The surface this binder covers runs from a helix rich in leucines, across the neighboring strands and loops, to a patch near the far end of the target's chain. It offers a mix of nonpolar side chains, hydrogen-bonding groups and charges. The target is a DUF4376 domain-containing protein from Pseudomonas, and the binder is a 65-residue minibinder with three helices.

Target sequence: MKVFYNTDTKGFYNSVVHAEIPKDSVEVSQAEYEALLGGLSLGKLITLRSNGKLQLSEQPAKERDWPSEIALARYSHEVSGITAQGLEILTDRDTQGKLTASALRAQRNNDYSVDWKMADGTFVNLAAGEILSVAEAVDDYVQACYSREKALLSILAKGDFDARMLLEGWPDTTQMNPTNTQTYNP

Starting binder: SFAKYAPFVKSPEDAETAKMFLRNLADIAKAIKKNAGSKNAKELQELYDLRKLVFDHFKESLVRQ

Predicted structure:
């Protein structure tokens, strides 16, 4: 099996996997291939030397601003969507705003309904009670995302923060009942 | 899925490395389907499993740094 690296595509090509190998690709030995993959797995970079040989190099030191990274993780979860009562609901900021507007109308008019576009692109007619239930589920979910951010900022301030905490403890995206708090973990 | 690691991708270089791994895994998976039941199927699966392991280590490196 022959292995190639292409500096323009920044990819490995294998004669068993790929029918075509890009022009100007560099053949690498099995030992070089394993070393290059190992380096990539540690966050190193592949660069081409002036002599045509590939080498591993360190990346520049990264600055870590944990409050900003915690906020970014919260935002990513906040806008990721939820399942509420079997409905796949978008939770992007525009949808949150539209849901609030519809909920205000539903509060004043029990006969109000709206054709709501689901995450999969289908339309579902939501009656006033369903609009209010979905709006409450979305708000509870968004608040739970912010509660996790607050908890992580508190852990950070105590010096107990570990970056792996950003991969867990976020609220469950399946929302069954607004009064159910069992999915929240500080 | 790789989406949960998105907040840890702090440089364009890390983004390119992630794209390389995802593309390579997709290419190997496609080759596995194309060669189902053939003599090469085991070799392709071993290649996929190794590449996935290396990618898992890369994902850990994003979190640690």
């Amino acid at each position: 099996m022959k292995v190639f690296y292409n500096t323009d595509t920044k990819g490995f090509y294998n004669s068993v996997v790929h029918a075509e190998i890009p022009k100007d690709s560099v053949e690498v030995s099995q030992a070089e291939y394993e070393a290059l993959l190992g380096g990539l797995s540690l966050g190193k970079l592949i660069t081409l030397r002036s002599n045509g040989k590939l080498q591993l190099s360190e990346q520049p030191a990264k600055e870590r601003d944990w409050p900003s990274e915690i906020a970014l993780a919260r935002y990513s979860h906040e806008v990721s969507g939820i399942t509420a009562q079997g409905l796949e609901i978008l939770t992007d900021r525009d949808t949150q705003g539209k849901l609030t507007a519809s909920a205000l109308r539903a509060q004043r008019n029990n006969d109000y309904s709206v054709d709501w576009k689901m995450a999969d692109g289908t339309f579902v007619n939501l009656a006033a009670g369903e609009i209010l239930s979905v709006a409450e589920a979305v708000d509870d979910y968004v608040q739970a995302c912010y509660s996790r951010e607050k908890a992580l900022l508190s852990i950070l301030a105590k010096g107990d923060f570990d970056a792996r905490m950003l991969l867990e403890g976020w609220p469950d995206t399946t929302q069954m009942n607004p009064t159910n708090t069992q999915t929240y973990n500080p | 899925s790789f989406a949960k690691y998105a907040p840890f991708v702090k440089s364009p270089e890390d983004a390119e490395t992630a794209k390389m791994f995802l593309r390579n895994l997709a290419d190997i998976a496609k080759a596995i389907k194309k060669n189902a039941g053939s003599k090469n199927a085991k070799e392709l699966q071993e290649l996929y499993d190794l590449r996935k392991l290396v990618f898992d280590h890369f994902k850990e490196s994003l979190v640690r740094q």

None of these binders has been made or tested, so every structure and binding effect is computed rather than measured. Each trial makes one or more replacements in the parent, meaning the best design so far.

## Trial 1: p.Arg23Lys

Is the p.Arg23Lys variant predicted to strengthen or weaken binding to the target? Neither; predicted binding stays about the same.

Arg23, in the binder's second helix, only grazes target Thr9. Lysine keeps the positive charge but finds no lasting partner. Elsewhere, binder Phe8 meets target Ala163, binder Glu43 meets target Met1, and binder Arg64 is no longer near the like charge of target Arg164. These shifts bring no clear benefit, and the starting design remains the parent.

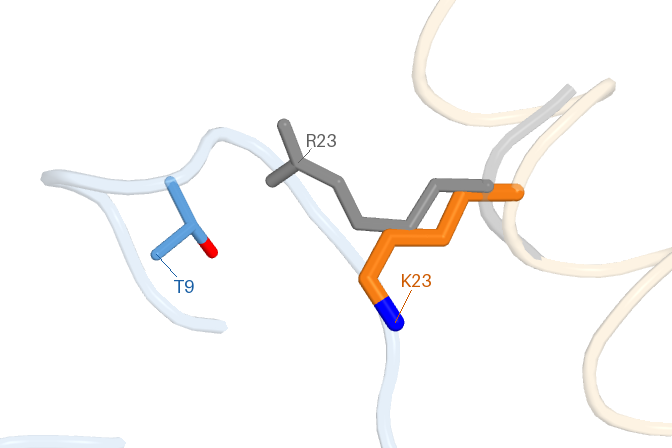
The p.Arg23Lys replacement, with the old side chain in gray, the new one in orange and target Thr9 in blue. Dashes in these pictures mark polar contacts in a single prediction; the text follows the consensus of the predictions, so the two can differ.

## Trial 2: p.Tyr5Ile/p.Glu43Asp

Consider the p.Tyr5Ile/p.Glu43Asp variant: does predicted binding drop? Yes, it drops.

In the parent, Tyr5 of the first helix rests against target Leu167, while Glu43 of the third helix brushes target Met1 and Val16. The variant cannot be placed reliably on the target, so there are no new contacts to read. Losing the aromatic ring could matter, as could aspartate's shorter reach and poorer fit to helices, but the effects cannot be separated. Neither replacement is kept.

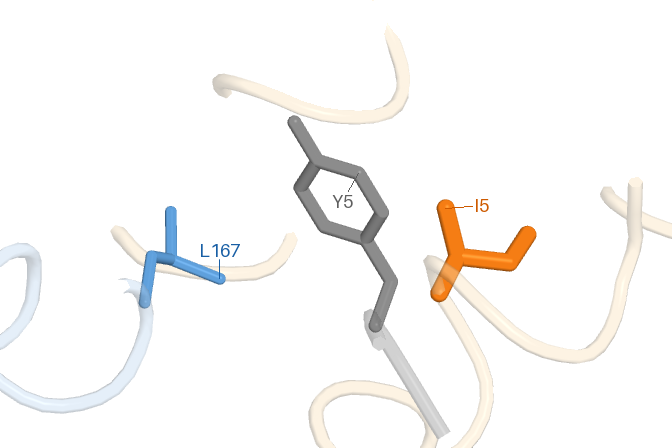
The p.Tyr5Ile replacement beside target Leu167, with the variant laid onto the parent's pose.

## Trial 3: p.Val54Phe

Is p.Val54Phe expected to increase the binder's affinity for the target? Yes, an increase is expected.

Val54, in the binder's third helix, lies against target Leu37 and Ser41. Phenylalanine keeps those contacts and also covers target Gly38. Glycine has no side chain and leaves a shallow hollow on a helix surface, which the ring probably fills better than valine can.

The wider interface adjusts too. Binder Glu13, Phe21 and Glu43 gain contact with target Gln59, Leu37 and Met1, respectively. Binder Lys4 and Pro7 ease away from target Leu167 and Ala73, and the backbone hydrogen bond between binder Phe58 and target Ser41 disappears. This variant becomes the parent.

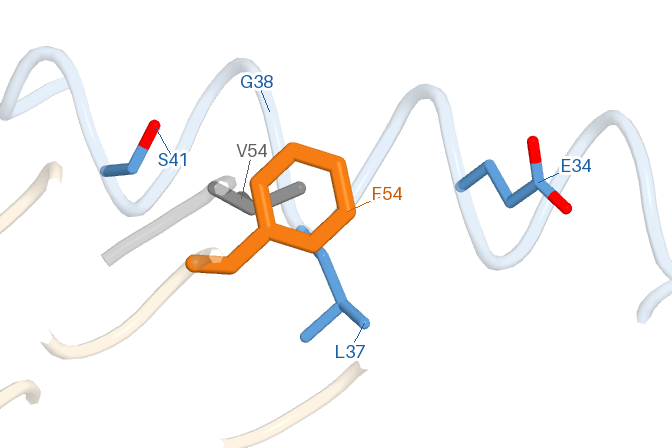
The p.Val54Phe replacement with target Glu34, Leu37, Gly38 and Ser41.

## Trial 4: p.Ser61Asn

Is p.Ser61Asn predicted to strengthen or weaken binding? It is predicted to strengthen it.

Near the end of the parent's third helix, Ser61 hydrogen-bonds to the backbone of target Ser41 and touches target Leu42. Asparagine does the same, while binder Pro7 loses contact with target Leu72. The longer amide may reach the backbone with better geometry, but the contacts themselves do not explain the gain. Asn61 is carried forward alongside Phe54.

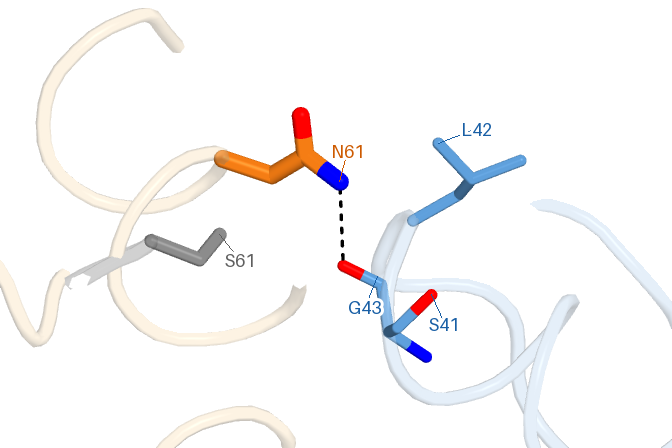
The p.Ser61Asn replacement with target Ser41, Leu42 and Gly43.

## Trial 5: p.Lys10Asn

Take the p.Lys10Asn variant: does modelled binding drop? No, it holds steady.

Binder Lys10 sits in the loop after the first helix, against the similarly charged target Arg64. Asparagine gives up that contact and only skims target Lys62. Meanwhile, binder Asp27 settles against target His18, and binder Leu50 against target Glu34. Relief from repulsion may roughly offset the lost packing in the loop. The parent keeps its lysine.

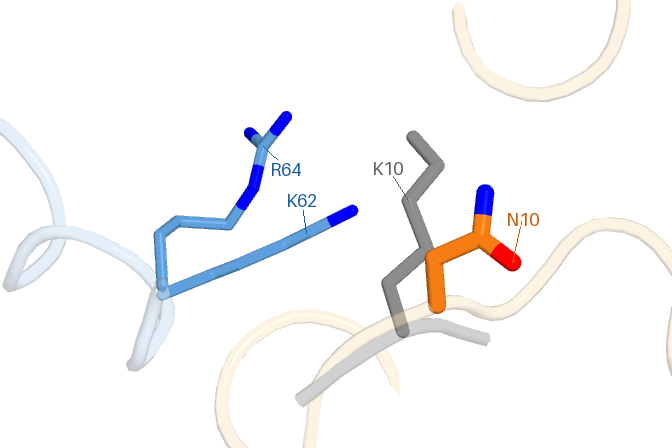
The p.Lys10Asn replacement near target Lys62 and Arg64.

## Trial 6: p.Asn35Gln

Should we expect p.Asn35Gln to increase affinity? No; a large decrease is expected.

Asn35, at the end of the binder's second helix, has no persistent contact with the target, and glutamine merely lengthens it by a methylene group. Yet the variant has no dependable position on the target. The contacts offer no explanation for so large an effect, and the replacement is set aside.

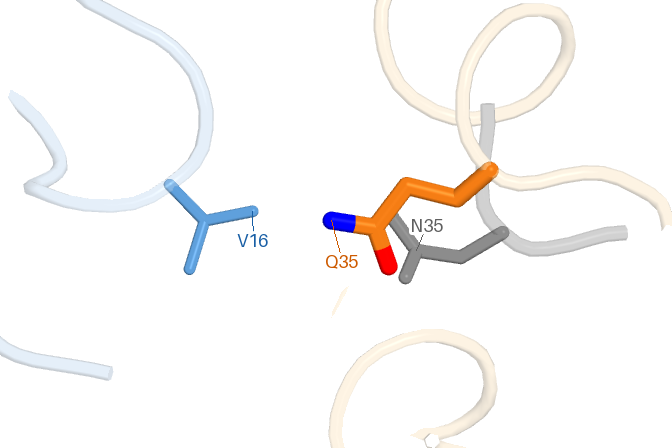
The p.Asn35Gln replacement near target Val16.

## Trial 7: p.Asp27Ile

Does the prediction for p.Asp27Ile show stronger or weaker binding? It shows much weaker binding.

Asp27, in the binder's second helix, forms a hydrogen bond with target His18. Isoleucine's hydrocarbon side chain cannot make that bond, and the variant's placement becomes uncertain. A reasonable inference is that the polar pairing helps locate this helix on the target. Asp27 stays.

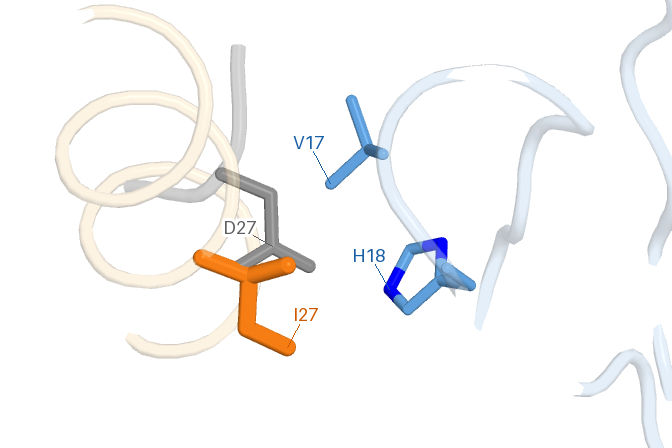
The p.Asp27Ile replacement with target Val17 and His18.

## Trial 8: p.Glu43Asp/p.Leu47Phe

Judge the p.Glu43Asp/p.Leu47Phe variant: does computed binding drop? Yes, it drops sharply.

Both positions lie in the binder's third helix, where Glu43 contacts target Met1 and Leu47 fits against target Asn14 and Tyr33. No trustworthy arrangement of the complex emerges for the variant. A rigid ring may crowd the space that leucine occupies, or aspartate may be the problem, since it also appears in the predicted loss of trial 2. Neither trial isolates it, and the parent is unchanged.

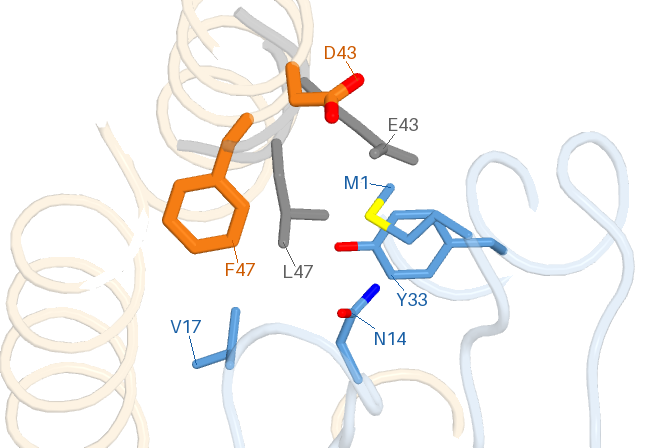
The p.Glu43Asp/p.Leu47Phe variant laid onto the parent's pose, with target Met1, Asn14, Val17 and Tyr33.

## Trial 9: p.Glu46Lys/p.Arg51Gln

Is p.Glu46Lys/p.Arg51Gln expected to raise affinity for the target? Yes, a rise is expected.

In the binder's third helix, position 46 makes no regular target contact as either glutamate or lysine. Binder Arg51 lies across target Phe12, Tyr33 and Leu37 and hydrogen-bonds to that tyrosine. Glutamine retains the hydrogen bond and the Leu37 contact with a smaller, neutral side chain. Binder Asn24 also loses its hydrogen bond to the backbone of target Phe12.

A thinner set of contacts does not explain an improvement. Glutamine may be easier than charged arginine to shield from water, or Lys46 may alter the charge balance along the helix. Neither can take the credit alone, and both enter the new parent.

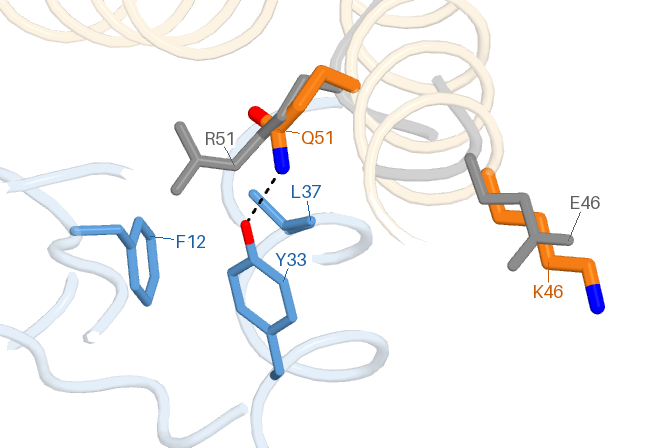
The p.Glu46Lys/p.Arg51Gln replacements with target Phe12, Tyr33 and Leu37.

## Trial 10: p.Ser11His

Is the p.Ser11His variant predicted to bind more tightly or more weakly? Far more weakly, according to the prediction.

Ser11, in the binder's first loop, hydrogen-bonds to target Gln59. Histidine preserves the bond and adds contact with target Lys62, so the interface gives no obvious reason for the loss. Serine often caps the start of a helix, and histidine may serve less well just ahead of the binder's second helix. The parent keeps Ser11.

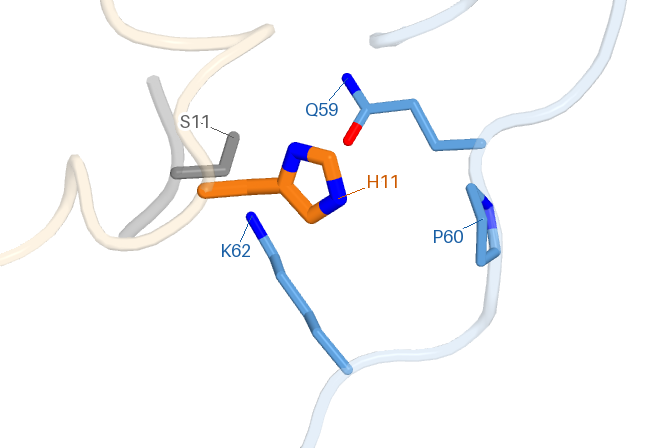
The p.Ser11His replacement with target Gln59, Pro60 and Lys62.

## Trial 11: p.Lys4Trp/p.Met20Tyr

Consider p.Lys4Trp/p.Met20Tyr: does predicted binding fall? Yes, it falls a long way.

Lys4 in the binder's first helix only brushes target Leu167, and tryptophan makes similarly faint contact with target Ser76. In the second helix, Met20 touches target Phe12, whereas tyrosine spreads over target Gly11, Phe12, Leu37 and Leu40.

Binder Glu60 also gains contact with target Leu167, but binder Phe8 loses target Ala163 and Leu167, and binder Lys10 stops leaning on target Arg64. The added bulk may shift the binder at the expense of its fit elsewhere, though either ring could be responsible. Both are discarded.

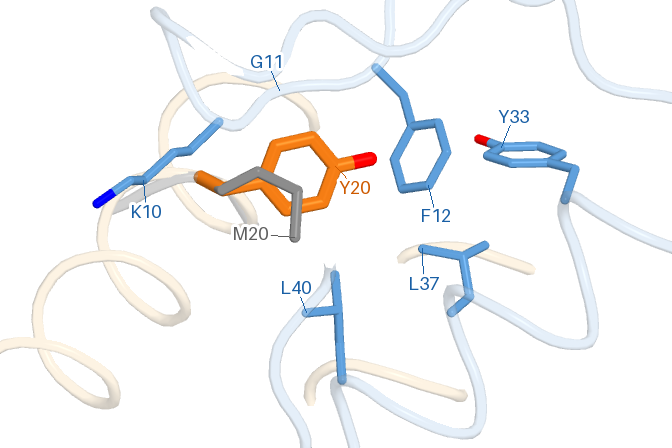
The p.Met20Tyr replacement among target Lys10, Gly11, Phe12, Tyr33, Leu37 and Leu40, with the parent laid onto the new pose.

## Trial 12: p.Asn35Gln

On the current parent, is p.Asn35Gln expected to increase affinity? No; essentially no change is expected.

Where binder Asn35 has no stable partner, the longer glutamine reaches the backbone of target Val16 and forms a hydrogen bond. Binder Leu47 gains contact with target Asn14, while binder Phe8 loses target Ala163 and Leu167, so gains and losses may cancel.

The same replacement gives a large predicted loss in trial 6, before Lys46 and Gln51 are present. The difference may reflect that background or uncertainty in the earlier prediction. The parent retains Asn35.

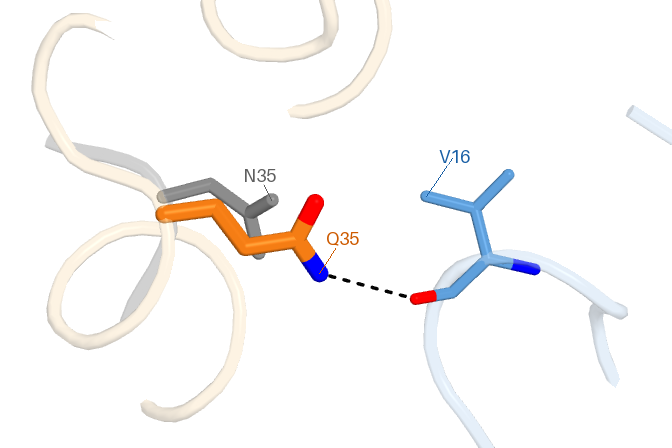
The p.Asn35Gln replacement beside target Val16.

## Trial 13: p.Lys4Glu

Is p.Lys4Glu predicted to strengthen or weaken binding? Neither; the prediction hardly moves.

Lysine and glutamate at this spot in the binder's first helix both make only glancing contact with target Leu167. Indifference to a charge reversal suggests that the side chain has no important electrostatic partner on the target. The replacement is not carried forward.

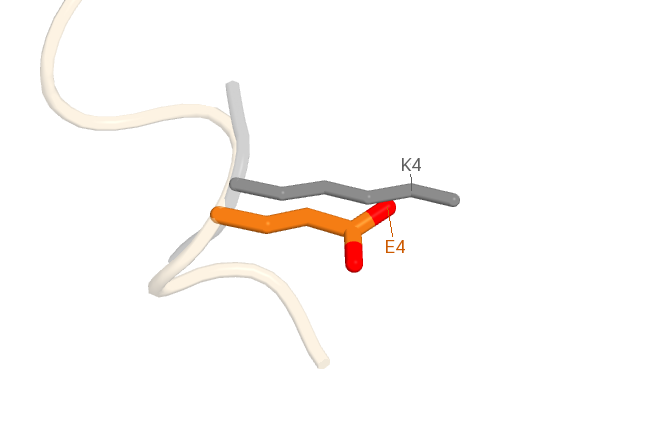
The p.Lys4Glu replacement, with no target residue close enough to draw.

## Trial 14: p.Phe54Gln

Judge the p.Phe54Gln variant: does modelled binding drop? Yes, and steeply.

Binder Phe54 covers target Leu37, Gly38 and Ser41. Glutamine leaves that patch and hydrogen-bonds to target Tyr5 instead. Binder Asn24 regains its bond to the backbone of target Phe12, but binder Phe8, Lys10 and Glu13 lose their packing with target Ala163, Arg64 and Gln59, respectively.

Together with trial 3, this suggests that the patch rewards broad nonpolar cover, which valine supplies in part and a polar amide supplies poorly. Phe54 stays.

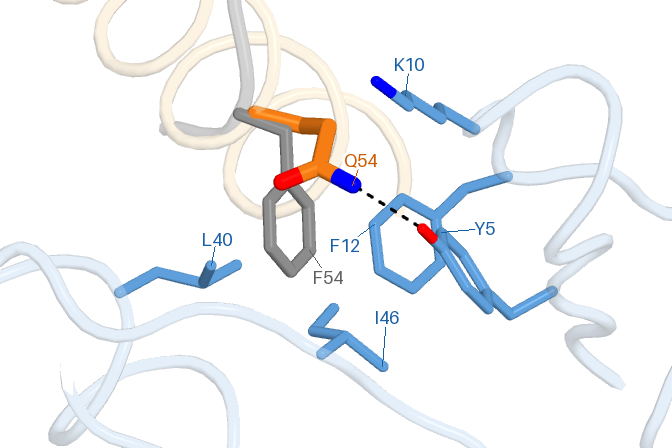
The p.Phe54Gln replacement with target Tyr5, Lys10, Phe12, Leu40 and Ile46, and the parent laid onto the new pose.

## Trial 15: p.Val9Ile

Is an increase in affinity expected from p.Val9Ile? No; it is expected to stay about level.

Neither valine nor isoleucine at this position in the binder's first loop makes sustained contact with the target. The extra carbon apparently has nothing to engage across the interface, and the parent stands.

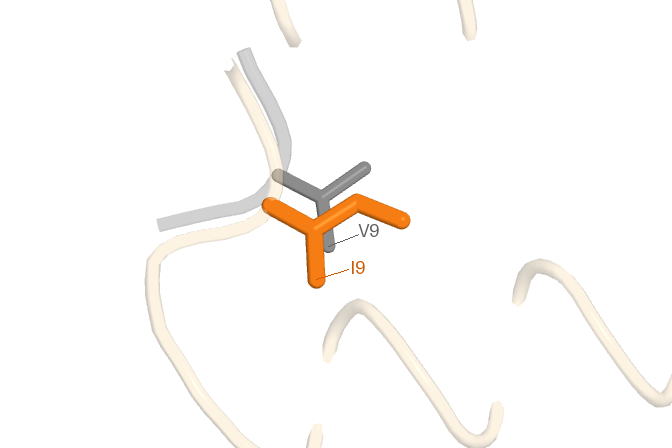
The p.Val9Ile replacement, with no target residue near enough to show.

## Trial 16: p.Asn24Glu/p.Ile32Leu

Is p.Asn24Glu/p.Ile32Leu predicted to tighten or loosen binding? Neither; predicted binding is much the same.

In the binder's second helix, Asn24 just reaches target Phe12, and the longer glutamate makes fuller contact with it. Position 32 has no regular target partner before or after. Binder Lys4 also settles against target Leu167. The added contact brings no evident advantage, so neither replacement is adopted.

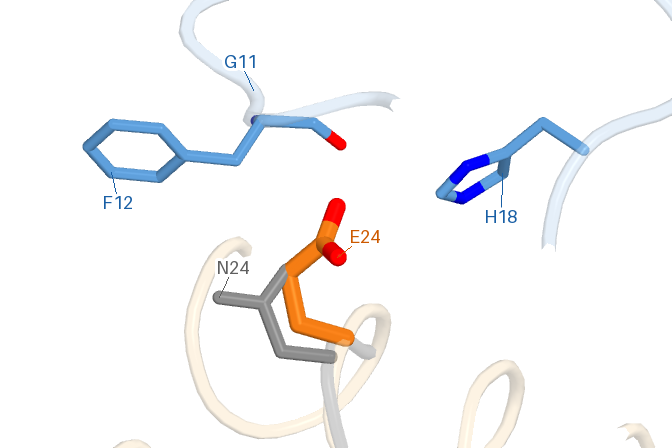
The p.Asn24Glu replacement with target Gly11, Phe12 and His18.

## Trial 17: p.Gln51Glu

Take the p.Gln51Glu variant: does computed binding drop? No, it holds steady.

Glutamate is close to glutamine in shape. From the binder's third helix it keeps the hydrogen bond to target Tyr33 and the contact with target Leu37, and it also presses against the tyrosine. Arginine, glutamine and glutamate all make this bond, so the pairing does not seem to require a particular charge. Gln51 remains.

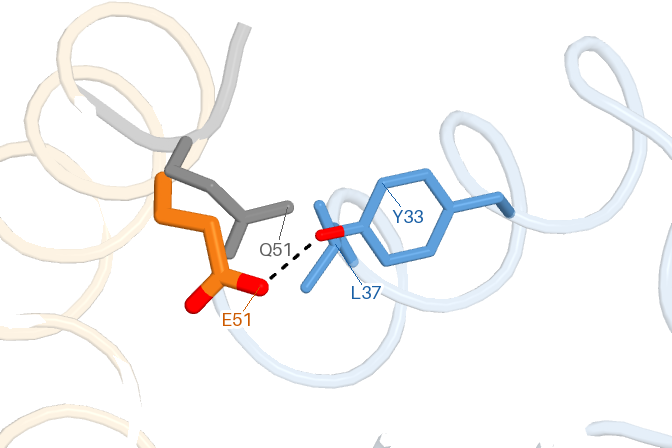
The p.Gln51Glu replacement with target Tyr33 and Leu37.

## What this target wants

The best design overall comes from trial 9 and carries p.Glu46Lys/p.Arg51Gln/p.Val54Phe/p.Ser61Asn. It is predicted to bind far better than the starting design.

Final binder: SFAKYAPFVKSPEDAETAKMFLRNLADIAKAIKKNAGSKNAKELQKLYDLQKLFFDHFKENLVRQ

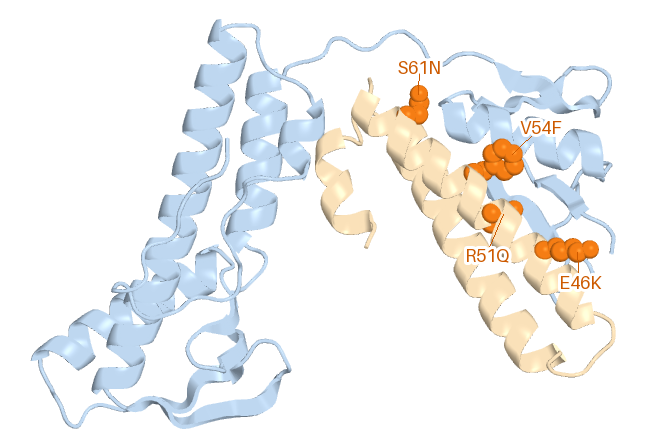
The whole final complex, with the target in pale blue, the binder in pale orange and the side chains that differ from the start as orange spheres.

The predictions favor nonpolar cover over the target helix that carries Tyr33, Leu37, Gly38 and Leu40. An aromatic ring at binder position 54 has the clearest support, with binder Phe21, Leu47 and Leu50 covering the same helix. Farther out, binder Ile28, Ala31 and Leu44 meet the target's Val16 and Val17 loop, while binder Phe8 and Val63 meet the patch around target Leu167. Most of these supporting positions are never varied, so their roles rest on the modelled structure.

Around that core, the predictions favor well-placed polar side chains on the binder: a small serine at 11 for target Gln59, aspartate at 27 for target His18, glutamine or glutamate at 51 for target Tyr33, and asparagine at 61 for the target backbone, at Leu42 in the final model. The support for Gln51 over arginine comes only in company with Lys46. Conservative replacements at binder positions 9 and 23, or a charge reversal at 4, make little difference.

The predictions argue against glutamine at 54, isoleucine at 27 and histidine at 11. They also disfavor large rings at 4 and 20 together, and Asp43 paired with either Ile5 or Phe47. An extra contact is not enough to improve predicted binding here: the favored designs keep a ring over target Gly38 and suitable hydrogen-bonding partners around it.